The starting design was a 66-residue minibinder, modelled with its second and third helices lying against a helix of its target, a GGDEF domain-containing protein.

Target sequence: MSQQPVRISRQHWQALLAELEDARRQRHLVTYRALIERLKLPSPAMQILTAALEHLAALDAHADRPLRSALVISQGASRLPRPGFFECASRLGRFIGASDGFAAASWHAGEVARVFEFEYPEVP

Starting binder sequence: MIVRVPVDGEIYEFELSDELAKSIKRAGEKMQKYSALYFEAEKRGDKEAMKIIKIVLSVFAQVLLQ

Every structure and every effect on binding described here was computed, and none was measured.

From the binder's second helix, Gln32 and Ser35 each packed against target Trp107 and hydrogen-bonded to its backbone. Gln32 also touched target Gly110 and formed hydrogen bonds with Glu111 and Arg114. Around this polar centre, binder Met31 lay on target Ala109 and Gly110, Tyr38 on Phe102, and Phe39 on Ile96 and Gly97. From the third helix, binder Lys54 and Leu57 met target Phe102, with Leu57 also reaching Ser106, while binder Leu64 and Leu65 rested on target Ala113 and Val112, respectively. Each variant was made from, and compared with, the best design up to that point, called the parent sequence.

With the replacement Leu57Gly, the complex was predicted to form far less readily. The leucine had covered target Phe102 and Ser106, and without it the binder could not be placed reliably. Glycine has no side chain and tends to loosen a helix, so it probably left a hollow that nothing else in this sequence could fill.

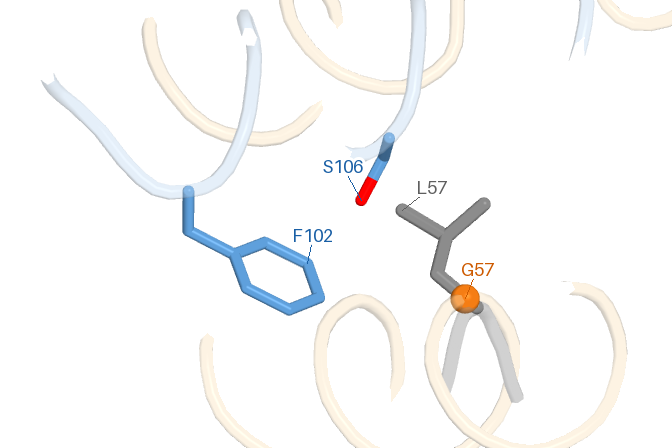
Leu57Gly laid onto the parent's pose beside target Phe102 and Ser106, with the old side chain in gray, the new residue in orange and target residues in blue. The close-ups each come from a single predicted structure, whose polar contacts are dashed; some don't hold up in repeat predictions, and the text doesn't count them.

The variant carrying Gln32Asn/Phe39Tyr/Leu57Thr was expected to bind far less readily. All three original residues had touched the target, and no dependable arrangement emerged without them. Asparagine may have been too short for the hydrogen bonds of Gln32, and threonine offers less nonpolar surface than leucine, but the blame could not be assigned to any one replacement.

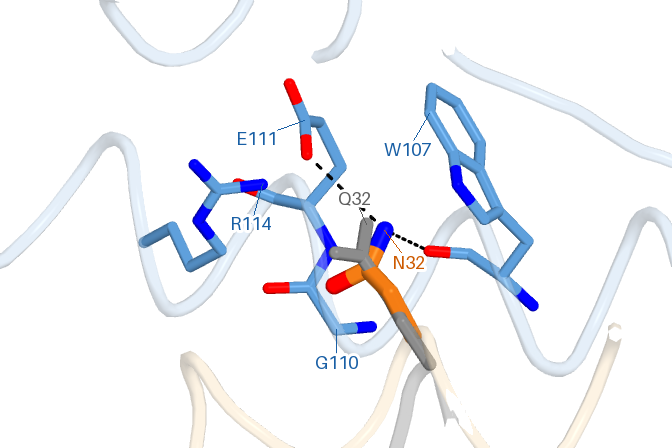
Gln32Asn with target Trp107, Gly110, Glu111 and Arg114.

Following Phe39Ile, predicted binding was enhanced. The phenylalanine had leaned on target Ile96 and Gly97, whereas isoleucine settled against Ala103 in the target helix. A compact, branched side chain may have fitted the small methyl group of that alanine better than the ring had fitted the neighbouring loop. This variant became the parent sequence.

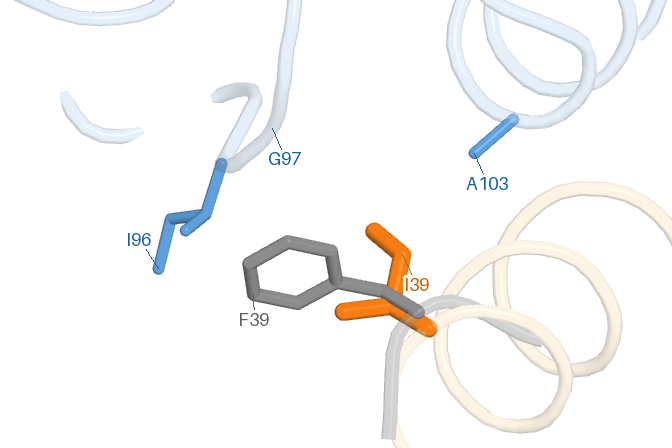
Phe39Ile with target Ile96, Gly97 and Ala103.

When the binder underwent Leu20Val/Glu48Lys/Ile53Thr, the modelled complex formed less readily, and the replacements were dropped. None of these positions had a consistent contact with the target before or after, so the contacts did not explain the loss. Poorer packing within the binder or the reversal of charge might have contributed.

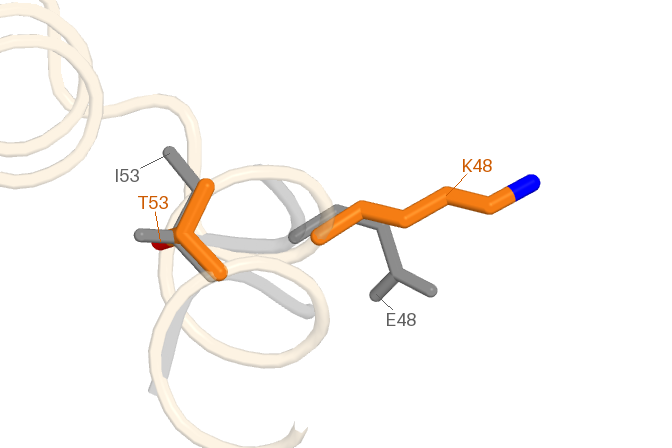
Ile53Thr and Glu48Lys, with no target residue near enough to be drawn.

Bearing Gln32Tyr/Lys54Ile/Leu57Thr, the binder was computed to engage the target far less readily. It had no convincing docked position. A rigid tyrosine ring would be unlikely to reproduce the hydrogen bonds from Gln32 to target Trp107, Glu111 and Arg114, and the other replacements altered two residues lying on target Phe102. Either region, or both, could have been responsible.

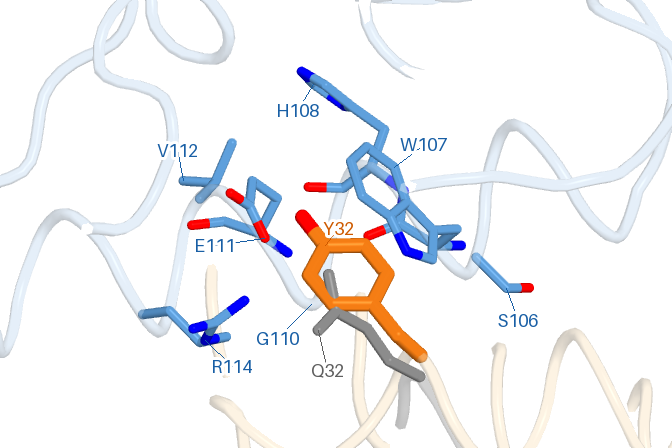
Gln32Tyr laid onto the parent's pose, among target residues including Trp107, Gly110, Glu111 and Arg114.

After Tyr38Leu/Leu64Phe, predicted binding was sharply reduced. The model gave no trustworthy complex, leaving only the old contacts to reason from. Position 38 gave up an aromatic ring beside target Phe102, while position 64 acquired one near target Ala113. Lost packing at one end of the interface and crowding at the other were both plausible.

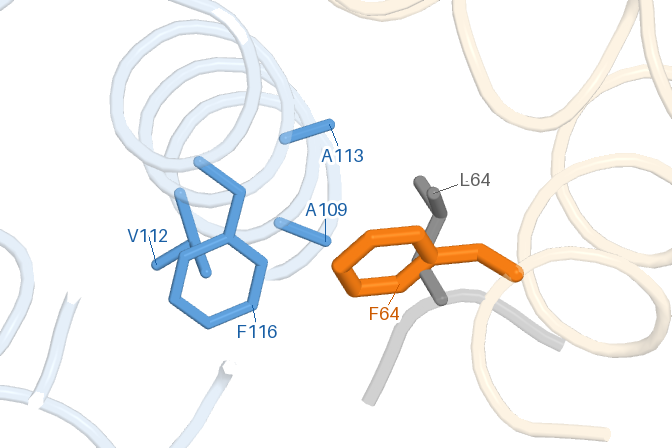
Leu64Phe with target Ala109, Val112, Ala113 and Phe116.

With Glu29Gly, the complex was expected to form far less readily. Binder Glu29 had rested against target Arg114, and the glycine variant found no well-defined place on the target. The replacement removed a negative charge beside a positive one and put a flexible residue into the helix that carried Gln32. Either effect could have made this modest contact costly to lose.

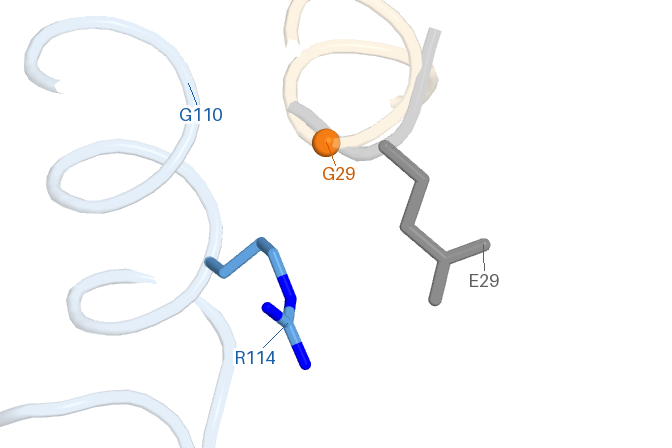
Glu29Gly with target Gly110 and Arg114.

The Lys54Val variant was predicted to bind less readily. Valine still touched target Phe102, as lysine had, but binder Leu57 lost its contact with target Ser106. Although lysine is charged at its tip, its long hydrocarbon stem can lie along an aromatic ring. The shorter valine may have met that ring only by shifting the nearby packing.

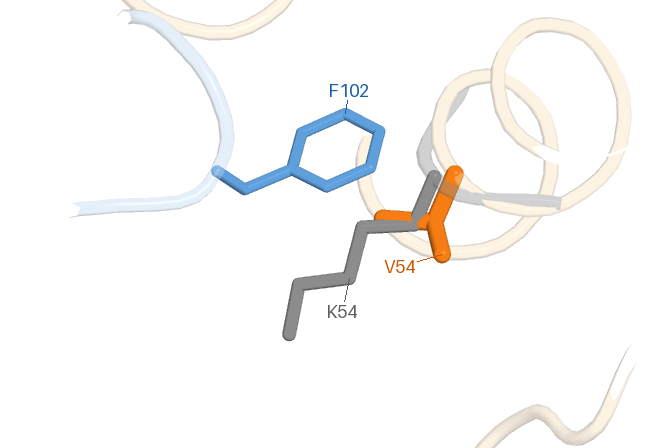
Lys54Val with target Phe102.

Following Lys54Ile, computed binding was reduced. The contact with target Phe102 persisted, so the contacts alone offered no explanation. Valine and isoleucine both branch close to the backbone, and together the two results suggested that this position preferred the reach, flexibility or charge of lysine. The parent sequence kept Lys54.

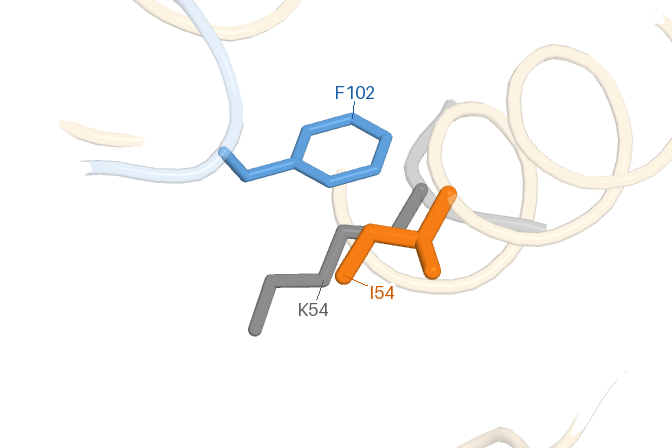
Lys54Ile with target Phe102.

Once the binder underwent Gly28Tyr, the complex was predicted to form far less readily. Gly28 had only grazed target Gly110, Ala113 and Arg114, and with tyrosine there the binder's placement became uncertain. A sparse contact does not always mean spare room. The two helices probably passed so close here that a large ring would have held them apart.

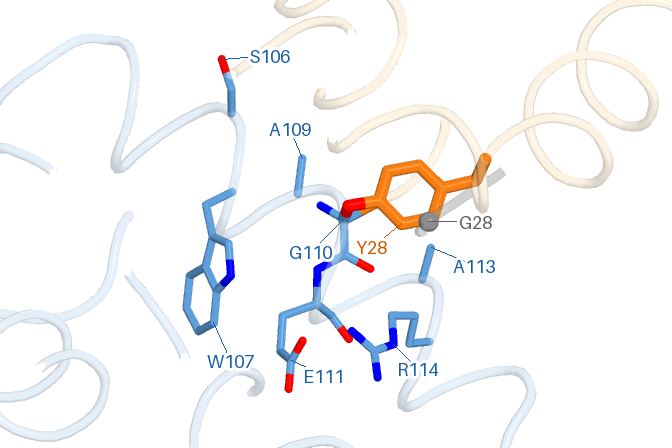
Gly28Tyr among target residues including Trp107, Gly110, Ala113 and Arg114.

Carrying Lys54Val/Leu65Trp, the binder was expected to bind far less readily. Lys54 had lain on target Phe102 and Leu65 on target Ala109 and Val112, and the variant could not be docked with any certainty. Lys54Val alone had produced a milder loss, which suggested that tryptophan added to the damage, perhaps because its double ring was too large for the space leucine had occupied.

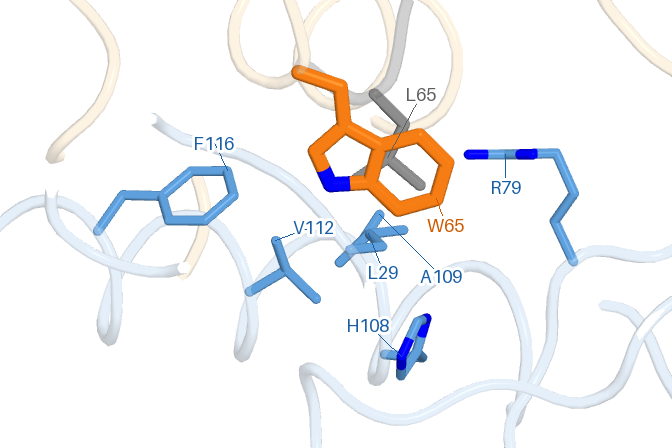
Leu65Trp among target residues including Arg79, Ala109, Val112 and Phe116.

After Arg26Lys/Met31Ala, predicted binding was enhanced. Lys26 packed against target Glu117, which arginine had merely brushed. Ala31 kept only a light touch on target Gly110, but binder Phe60 now reached Ala109 and Gly110, the surface that methionine had vacated, and binder Leu64 also gained Ala109. Trimming one side chain may have let its neighbours settle closer, although neither replacement was tested alone. Both entered the parent sequence.

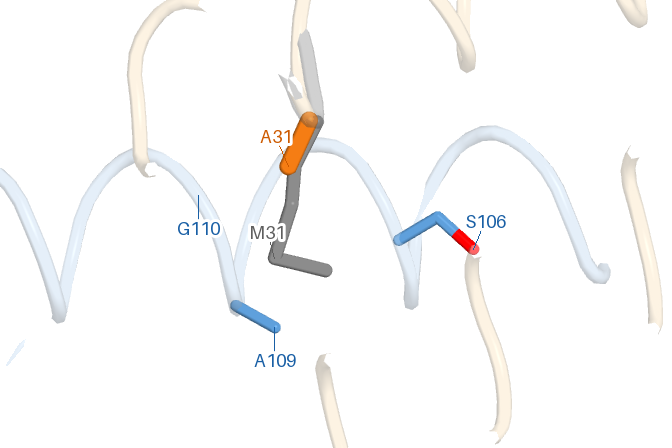
Met31Ala with target Ser106, Ala109 and Gly110.

With Leu64Ile, the modelled complex formed more readily, and the replacement was carried forward. Leucine had touched target Ala109, Val112, Ala113 and Phe116, whereas isoleucine kept only the alanines. Binder Phe60 also lost its contacts with target Ala109 and Gly110. These losses did not explain the improvement, though isoleucine may have matched the shape of the shallow alanine surface more closely.

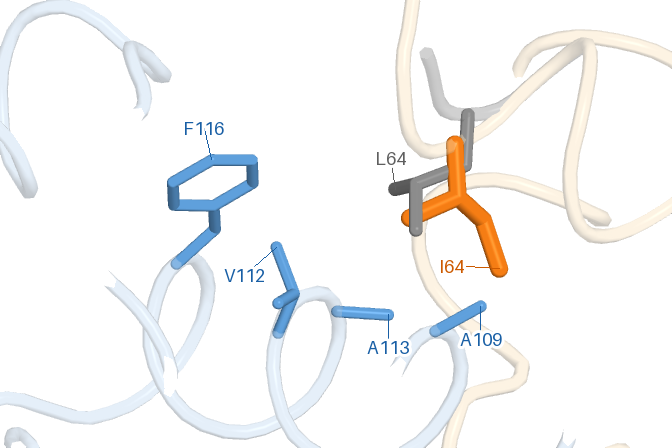
Leu64Ile with target Ala109, Val112, Ala113 and Phe116.

The Ser35Ala variant was computed to bind less readily. Alanine still lay against target Trp107 and also touched Ser106, but it lacked the hydroxyl group with which serine had bonded to the backbone of Trp107. The added packing apparently did not make up for that hydrogen bond, and the parent sequence kept Ser35.

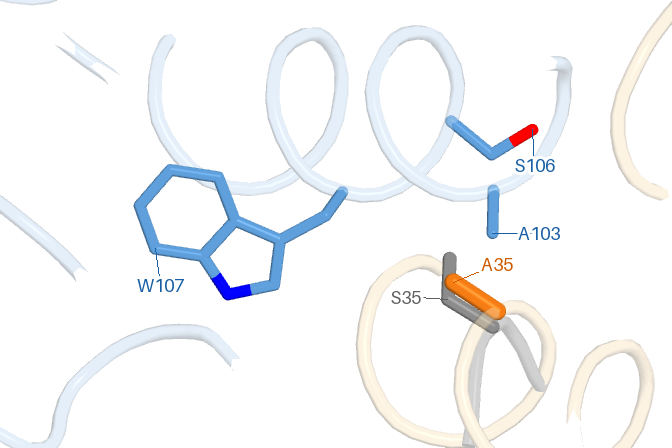
Ser35Ala with target Ala103, Ser106 and Trp107.

Following Tyr34Leu/Leu57Gly/Ala61Ile, predicted binding was enhanced, and this variant became the parent sequence. Ala61 had scarcely reached target Ala109, but Ile61 spread across Phe102, Ala105, Ser106 and Ala109. Gly57 retained only a faint contact with target Phe102, and Leu34 grazed Phe102 and Ser106, whereas the tyrosine had made no lasting contact. Nearby, the backbone of binder Ala31 gained a hydrogen bond to target Ser106, and binder Ser35 moved its bond from the backbone of target Trp107 to that of Ala103, against which it now also packed.

Leu57Gly alone had been very damaging in the starting design. Here Ile61 covered the same target residues that Leu57 had, so it probably took over the leucine's role from one helical turn away. That remained an inference, since the three replacements came together and the parent sequence had also changed, but the comparison showed how the cost of a replacement can depend on its neighbours.

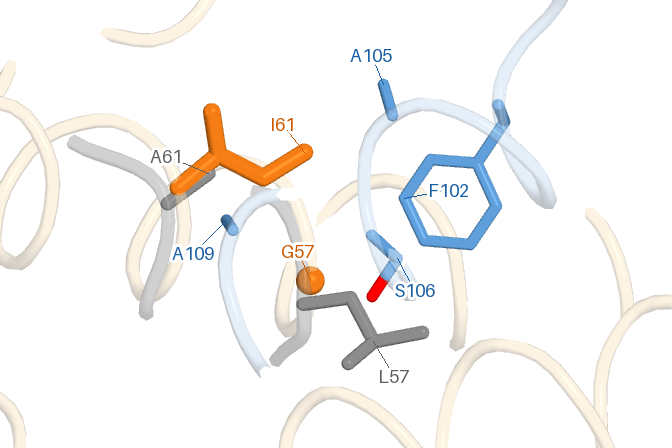
Ala61Ile and Leu57Gly with target Phe102, Ala105, Ser106 and Ala109.

When the binder underwent Lys25Arg, the complex was expected to form about as readily as before. Lysine, in the binder's first helix, had skimmed target Arg27 and Ala113, and arginine added only a glancing contact with Glu117. Exchanging one long, positive side chain for another at the rim probably changed little, and the parent sequence stood.

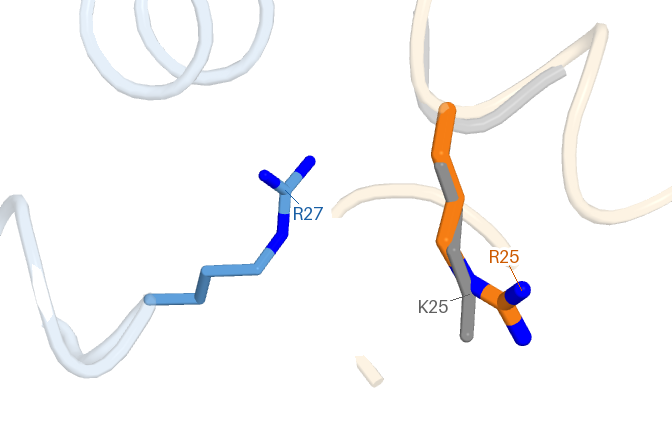
Lys25Arg with target Arg27.

Bearing Lys25His, the binder was predicted to bind much as before. Histidine kept the light contacts with target Arg27 and Ala113 and brushed Glu117, while binder Lys26 lost its packing against that glutamate. The similar results for lysine, arginine and histidine suggested that position 25 carried little of the interface. The replacement was not kept.

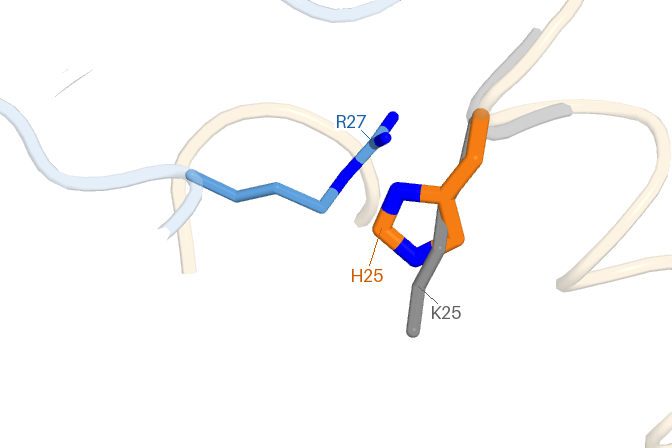
Lys25His with target Arg27.

The best design overall was therefore the one that had accumulated Arg26Lys/Met31Ala/Tyr34Leu/Phe39Ile/Leu57Gly/Ala61Ile/Leu64Ile. It was predicted to bind far more readily than the starting design, and its interface was modelled with confidence.

Final binder sequence: MIVRVPVDGEIYEFELSDELAKSIKKAGEKAQKLSALYIEAEKRGDKEAMKIIKIVGSVFIQVILQ

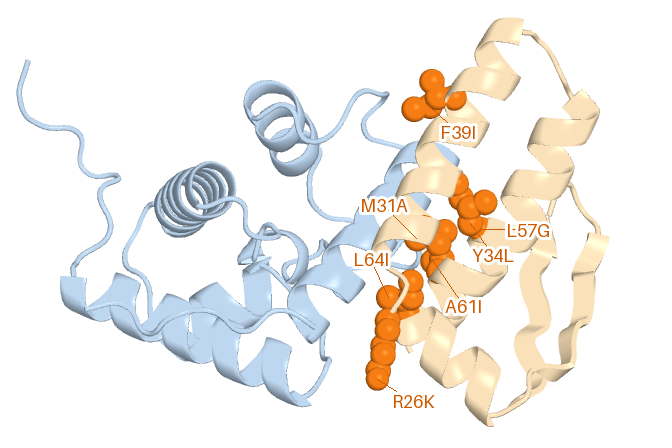
The whole final complex, with the target in pale blue, the binder in pale orange and the side chains that differ from the start as orange spheres.

Taken together, the predictions favoured a binder that lay close along the target helix from Phe102 to Glu117, with a polar centre surrounded by nonpolar packing. At the centre they favoured glutamine at binder position 32, bonding to target Glu111 and the backbone of Trp107, and a small hydroxyl-bearing residue at 35, bonding to the target backbone. Target Phe102 was covered by binder Tyr38, Ile53, Lys54 and Ile61, with the long lysine preferred over valine or isoleucine at 54. The target's alanine-rich surface suited medium-sized aliphatic side chains, namely isoleucine at binder positions 39, 61 and 64 and leucine at 65. The best design also had small residues at 28 and 31, where the helices approached closely, kept Glu29, and set Lys26 against target Glu117.

The predictions disfavoured a large ring at binder position 28, glycine at 29, loss of the hydroxyl at 35, and removal of Leu57 when no neighbour could cover its patch. They also argued against replacing Gln32 or Tyr38 and against bulky aromatics at 64 or 65, though less firmly, because those replacements were only tried alongside others.